The target is a putative HTH-type transcriptional regulator from Rhodobacterales.

Target sequence: MSADQVTDTEFDIPLQQMVTFRLSRIHAKLNAQAARILKETAGISLSQWRIFVMIETHGKITPAQIVKRTDFDKGQVSRTVKGMLKEGLIVVEGSESDQRSHTLEFTDKGYGLFQQARPAMRTRQTALLGSLTANERQVMFTAMDKLELAMEQIEEESRA

Starting binder sequence: SKSDKELIDYIKFLINSPGSNKSIFLALVGSKKTKKELKENGIEISDDFDKEELKKIVEKYGDNFKDILYEFFKENPDVLYDLAMS

Every structure and effect on binding described here comes from computation, not from an experiment.

Design 1 applies p.Ser17Leu + p.Gly19Asn + p.Ser86Met to the starting binder, the first reference. The modeled complex suggests tighter binding. Ser86 made a backbone hydrogen bond to target Arg124; Met86 instead bonds to target Arg50 and lies against Arg50, Val53, Met54 and Phe72. Binder Met85, which occupied that largely hydrophobic patch, shifts to hydrogen-bond with target Trp49. Leu17 rests against target Asp145, which serine only grazed, while position 19 still has no lasting contact. Methionine plausibly suits the patch, though this design cannot separate the edits. All three carry forward as the new reference.

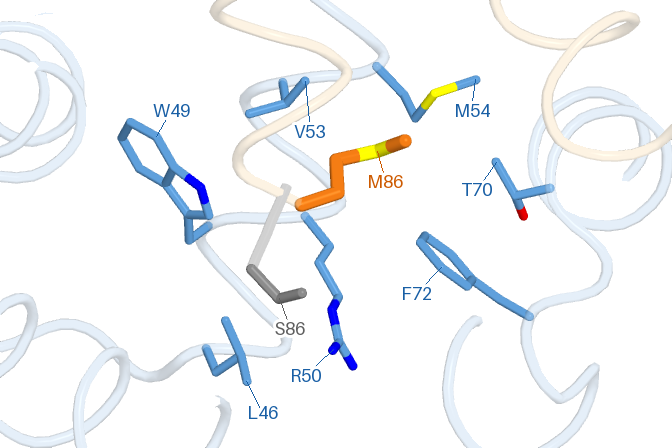
Binder p.Ser86Met, old side chain gray and new orange, with target residues including Arg50, Val53, Met54 and Phe72 in blue. Dashes in these pictures mark polar contacts in a single prediction; the text goes by what most predictions agree on, which may be fewer bonds.

Design 2 is p.Met86Trp. Honestly, the prediction looks like a step backward. Tryptophan covers the same patch and reaches target Thr70, but loses the backbone hydrogen bond to target Arg50. Its rigid rings may fit less comfortably than a flexible methionine, which stays.

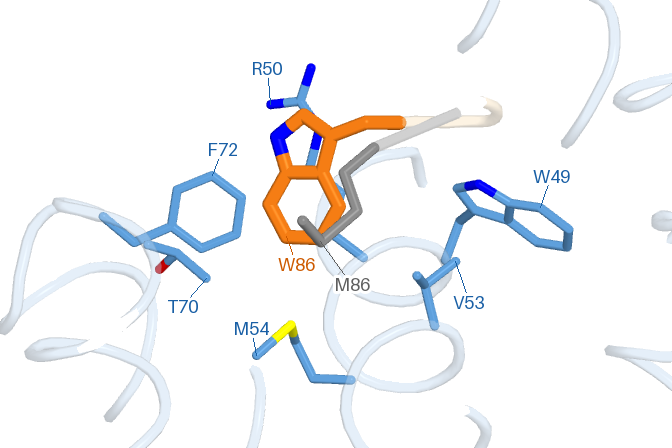
Binder p.Met86Trp beside target Arg50, Val53, Met54, Thr70 and Phe72.

Design 3 is p.Glu6Leu. Assuming the binder acquires it, the complex is expected to be about as stable as before. Position 6 exchanges contact with target Arg137 for a hydrophobic partner, target Leu129. The trade appears even, and the reference stands.

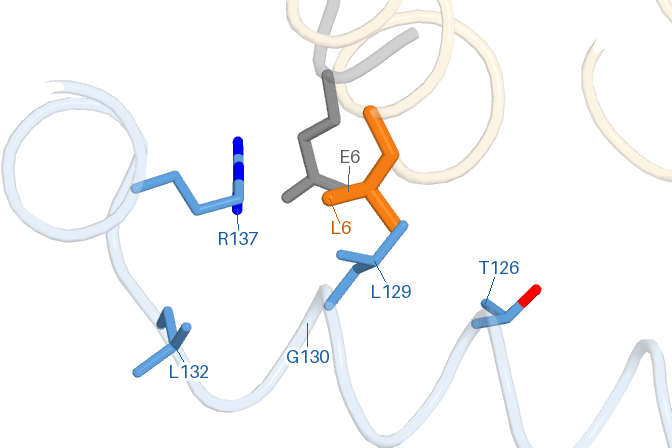
Binder p.Glu6Leu near target Thr126, Leu129, Gly130 and Arg137.

Design 4 combines p.Ser20Thr + p.Lys35Met + p.Ala84Asp. Under these edits, predicted affinity drops sharply, and the binder cannot be placed reliably. In the reference, Ser20 touches target Glu152, Lys35 sits near the like-charged target Arg69, and Ala84 grazes target Gln125. Aspartate, charged and poor at forming helices, could disturb the binder's last helix, but no single edit can be blamed. None is kept.

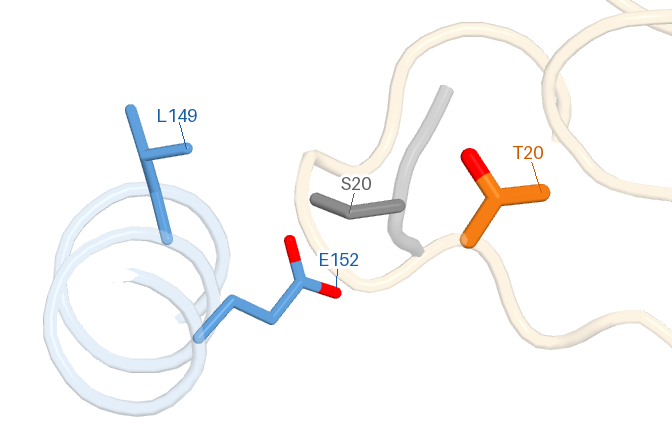
Binder p.Ser20Thr, superimposed on the reference pose, with target Leu149 and Glu152.

Design 5 is p.Glu6Thr + p.Pro18Ser + p.Met85Gln. The modeled complex suggests essentially unchanged binding. Thr6 touches target Leu129 as well as Arg137, and position 18 stays out of steady contact. Gln85 adds hydrogen bonds to target Arg124, Gln125 and the Met121 backbone, while the bonds from binder Asn21 to target Asp145 and binder Met86 to target Arg50 disappear. Gains and losses may cancel, and the reference is retained.

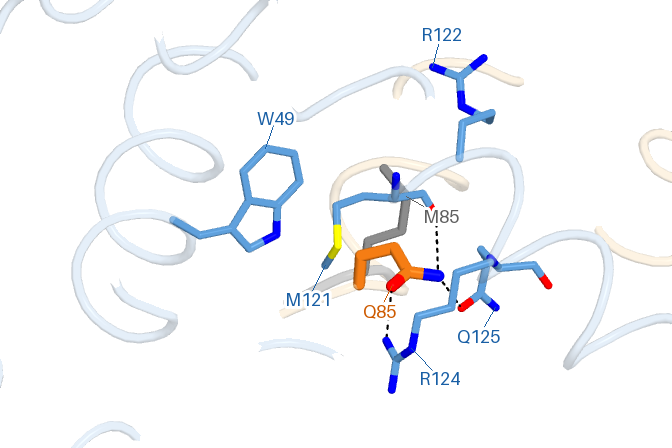
Binder p.Met85Gln among target Trp49, Met121, Arg122, Arg124 and Gln125.

Design 6 is p.Ala27Leu + p.Asp47Trp + p.Asp82Thr. Frankly, this mutant looks like a large step backward in the model, which finds no dependable binding arrangement. In the reference, the Ala27 backbone bonds to target His58 and Arg69, the Asp47 backbone bonds to target Gln65 and Arg69, and Asp82 forms salt bridges with target Arg118 and Arg122. Threonine cannot replace that charge, and the two larger side chains might obstruct close backbone approaches. The causes remain entangled, and the set is dropped.

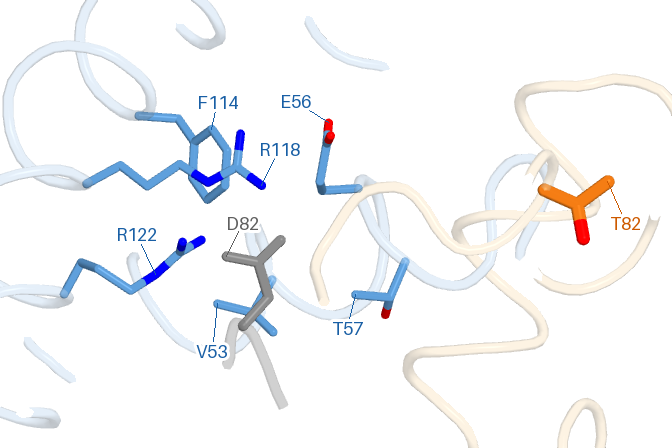
Binder p.Asp82Thr, overlaid on the reference pose, with target Glu56, Thr57, Arg118 and Arg122.

Design 7 is p.Val79Lys. If the binder takes this edit, the complex is predicted to be far less stable. Val79, in the last helix, only brushes target Thr57, and the mutant has no trustworthy placement, so contacts do not explain the loss. A charge here might disrupt the binder's own packing. Valine stays.

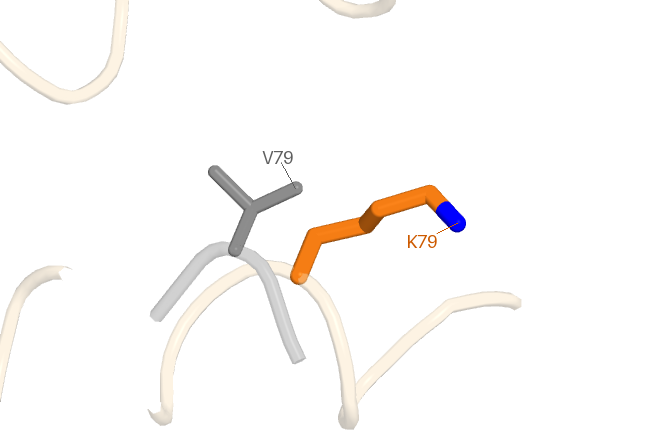
Binder p.Val79Lys, with no target residue close enough to draw.

Design 8 is p.Gly30Tyr. Under this edit, computed affinity falls steeply. Gly30, in the second helix, hydrogen-bonds through its backbone to target His58 and Arg69; with tyrosine, the binder's position becomes uncertain. A bulky aromatic ring may be hard to accommodate at such a close approach. The edit is discarded.

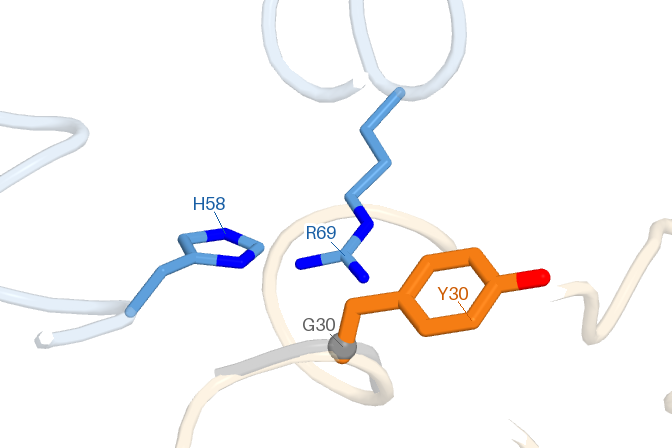
Binder p.Gly30Tyr beside target His58 and Arg69.

Design 9 is p.Met86Ser, a return to the starting residue. The model suggests looser binding, although it gives no reliable geometry. Serine is short and polar, and presumably cannot replace methionine against target Val53, Met54 and Phe72. This isolated reversal supports a contribution from Met86 in design 1, and methionine is retained.

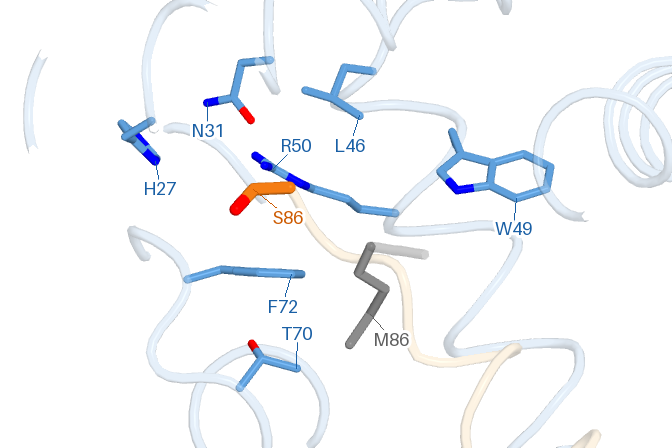
Binder p.Met86Ser, placed on the reference pose, with target Leu46, Trp49, Arg50 and Phe72.

Design 10 is p.Ser20Tyr. Honestly, the prediction looks like a wash. This loop position loses its contact with target Glu152, and neighboring binder Asn21 loses its hydrogen bond to target Asp145. Neither interaction seems to contribute much, and the reference stands.

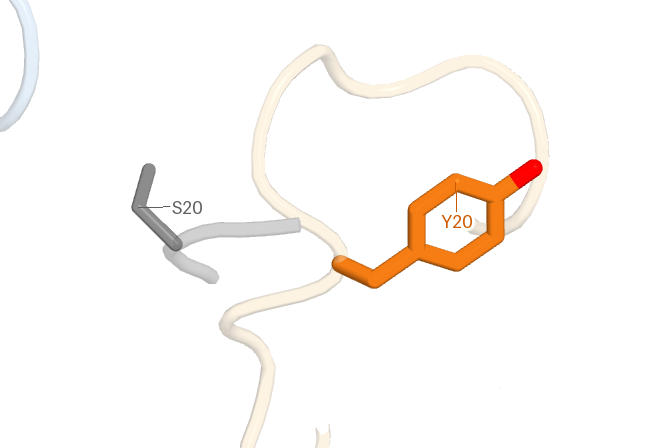
Binder p.Ser20Tyr, the old binder overlaid on the new pose, with no target residue in drawing range.

Design 11 is p.Phe13Glu + p.Lys35Arg + p.Val79Ile. Assuming the binder acquires all three, predicted stability stays about the same. Phe13 only skims target Gln138, Phe141 and Thr142, and Glu13 is similarly peripheral near target Ala134, Arg137 and Gln138. Arg35 keeps a positive charge beside target Arg69. Ile79 has no persistent target contact but remains hydrophobic, which may be why it is tolerated where lysine is not. Nothing carries forward.

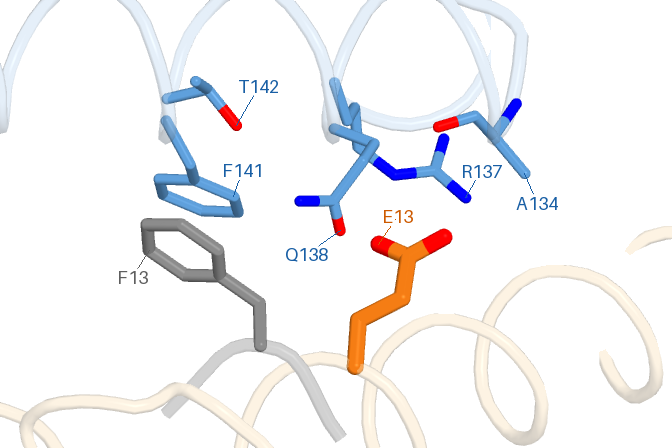
Binder p.Phe13Glu near target Ala134, Arg137, Gln138, Phe141 and Thr142.

Design 12 is p.Ile8Lys + p.Glu37Arg + p.Met86Ser. With these edits, modeled affinity goes down. Positions 8 and 37 make no lasting target contact before or after. Ser86 leaves the hydrophobic patch for a backbone bond to target Arg124, while binder Met85 slides back toward target Arg50 and Val53 and loses its bond to Trp49. This agrees with design 9, though the other edits may also matter. The reference is unchanged.

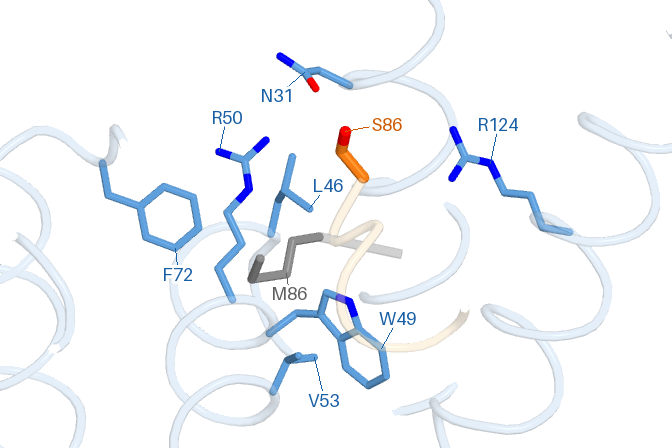
Binder p.Met86Ser with target Trp49, Arg50, Val53, Phe72 and Arg124.

Design 13 is p.Pro18Lys. The modeled complex suggests no real change in binding. Neither residue engages the target steadily from this loop, and the bond between binder Asn21 and target Asp145 again vanishes at little apparent cost. Proline stays.

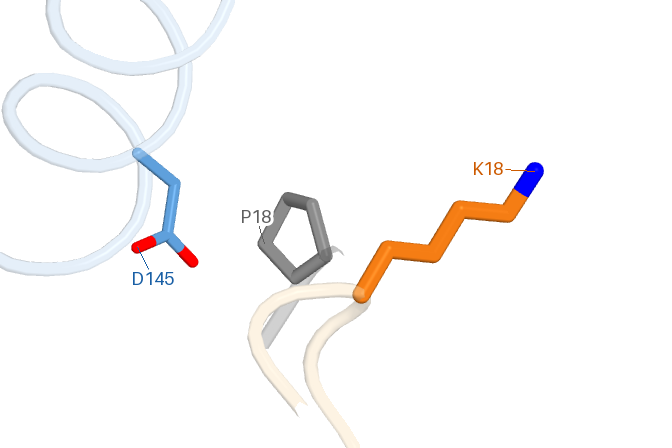
Binder p.Pro18Lys with target Asp145.

Design 14 is p.Glu6Leu + p.Phe13Ile + p.Ala84Ser. This mutant looks like an improvement in the prediction. In the first helix, Leu6 leaves target Arg137 for Leu129 and Gly130, and Ile13 settles against target Arg137, Gln138 and Phe141, where phenylalanine made only glancing contact. Binder Leu7 and Tyr10 also reach target Leu129, with Tyr10 hydrogen-bonding to its backbone. Ser84 sits more firmly against target Gln125 and gains a backbone bond to it. Since p.Glu6Leu alone is neutral, the gain probably requires one or both of the other edits. The trio enters the reference.

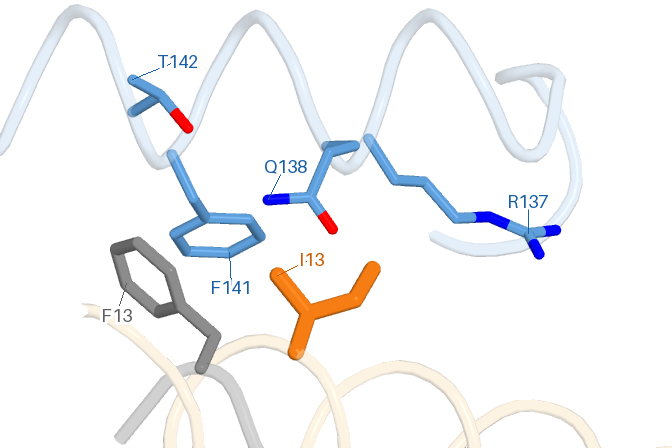
Binder p.Phe13Ile beside target Arg137, Gln138, Phe141 and Thr142.

Design 15 is p.Gly30Lys. Should the binder acquire it, the complex is expected to remain about as stable. Lys30 keeps the backbone bond to target His58 and leans on target Arg69 instead of bonding to it. Binder Leu26 and Ala27 lose contacts with that arginine, but salt bridges form from binder Asp47 to it and from binder Lys51 to target Glu152. Glycine is therefore not essential; flexible lysine may permit an adjustment that tyrosine does not. The reference keeps Gly30.

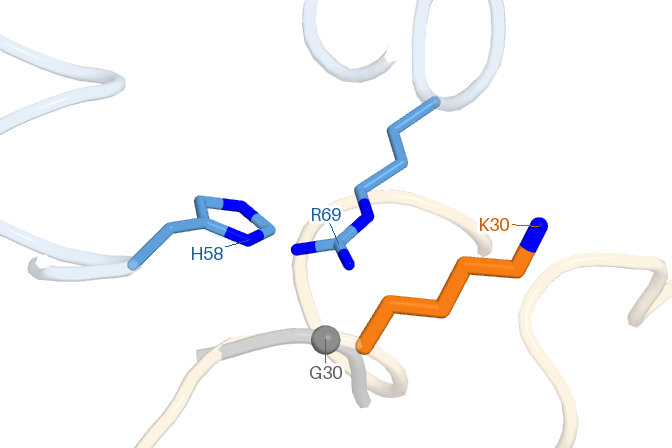
Binder p.Gly30Lys beside target His58 and Arg69.

Design 16 is p.Met85Ser. Under this edit, predicted affinity goes up. Serine gives up methionine's contacts with target Arg122 and Gln125, but still touches Met121, keeps the backbone bond to target Trp49 and adds a side-chain hydrogen bond to it. Binder Leu6 also gains contact with target Thr126. Because glutamine's extra bonds bring no net gain in design 5, small size and a well-placed hydroxyl may matter more than polarity alone. Ser85 joins the reference.

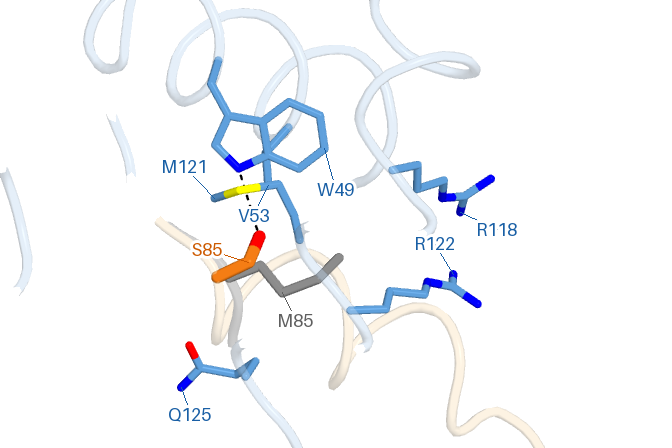
Binder p.Met85Ser among target Trp49, Met121, Arg122 and Gln125.

Design 17 is p.Ser20Leu. The modeled complex suggests that binding holds steady. Neither Ser20 in this reference nor its replacement maintains target contact, so the added hydrophobic surface finds no partner. Binder Leu17 loses contact with target Asp145 without evident penalty. The edit is not kept.

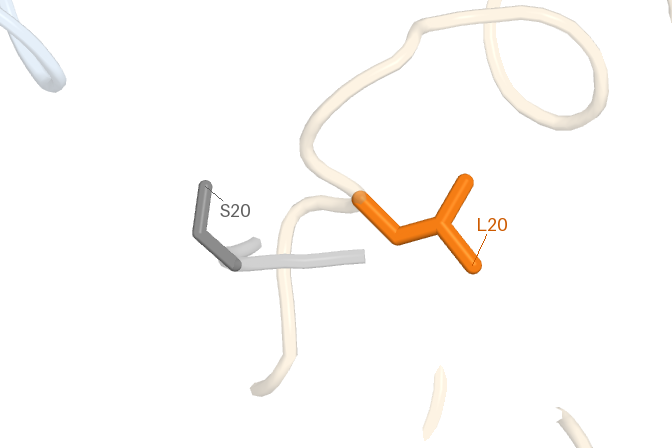
Binder p.Ser20Leu, the old binder overlaid on the new pose, with no target residue near enough to show.

The best overall is design 16, carrying p.Glu6Leu + p.Phe13Ile + p.Ser17Leu + p.Gly19Asn + p.Ala84Ser + p.Met85Ser + p.Ser86Met. It is predicted to bind far better than the starting binder, and its interface is modeled with confidence.

Final binder sequence: SKSDKLLIDYIKILINLPNSNKSIFLALVGSKKTKKELKENGIEISDDFDKEELKKIVEKYGDNFKDILYEFFKENPDVLYDLSSM

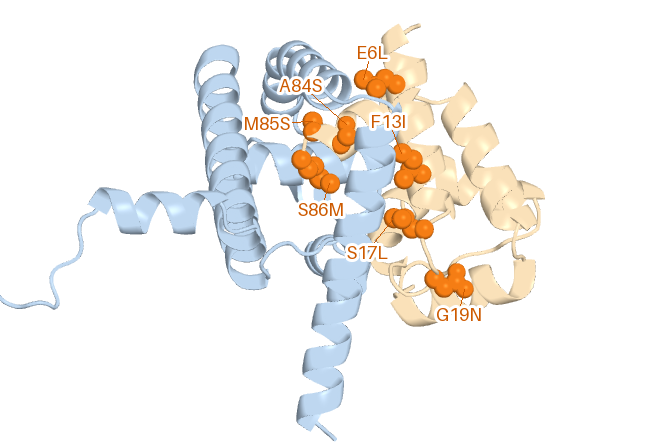
The whole final complex, target pale blue and binder pale orange, with side chains that differ from the start as orange spheres.

The predictions favor a binder that ends in a small hydrogen-bonding residue followed by a flexible hydrophobic one: Ser85 for target Trp49, and Met86 for target Arg50, Val53, Met54 and Phe72. Single edits support both choices. Nearby, acidic binder Asp78 pairs with target Arg122, and binder Asp82 with target Arg118 and Arg122, while binder Ser84 meets target Gln125. Along the first helix and its following loop, the favored binder presents a largely hydrophobic face of Leu6, Tyr10, Ile13, Leu14 and Leu17 to the target surface around Leu129, Arg137 and Phe141. The case for these positions rests on modeled contacts and combined edits.

The models also favor leaving room for the binder backbone at positions 27, 30, 32 and 47 to hydrogen-bond with the target's Thr57, His58, Gln65 and Arg69. They disfavor tyrosine at binder position 30, lysine in place of hydrophobic Val79, and either serine or tryptophan at 86. The single edits at binder loop positions 18 and 20 offer no predicted gain.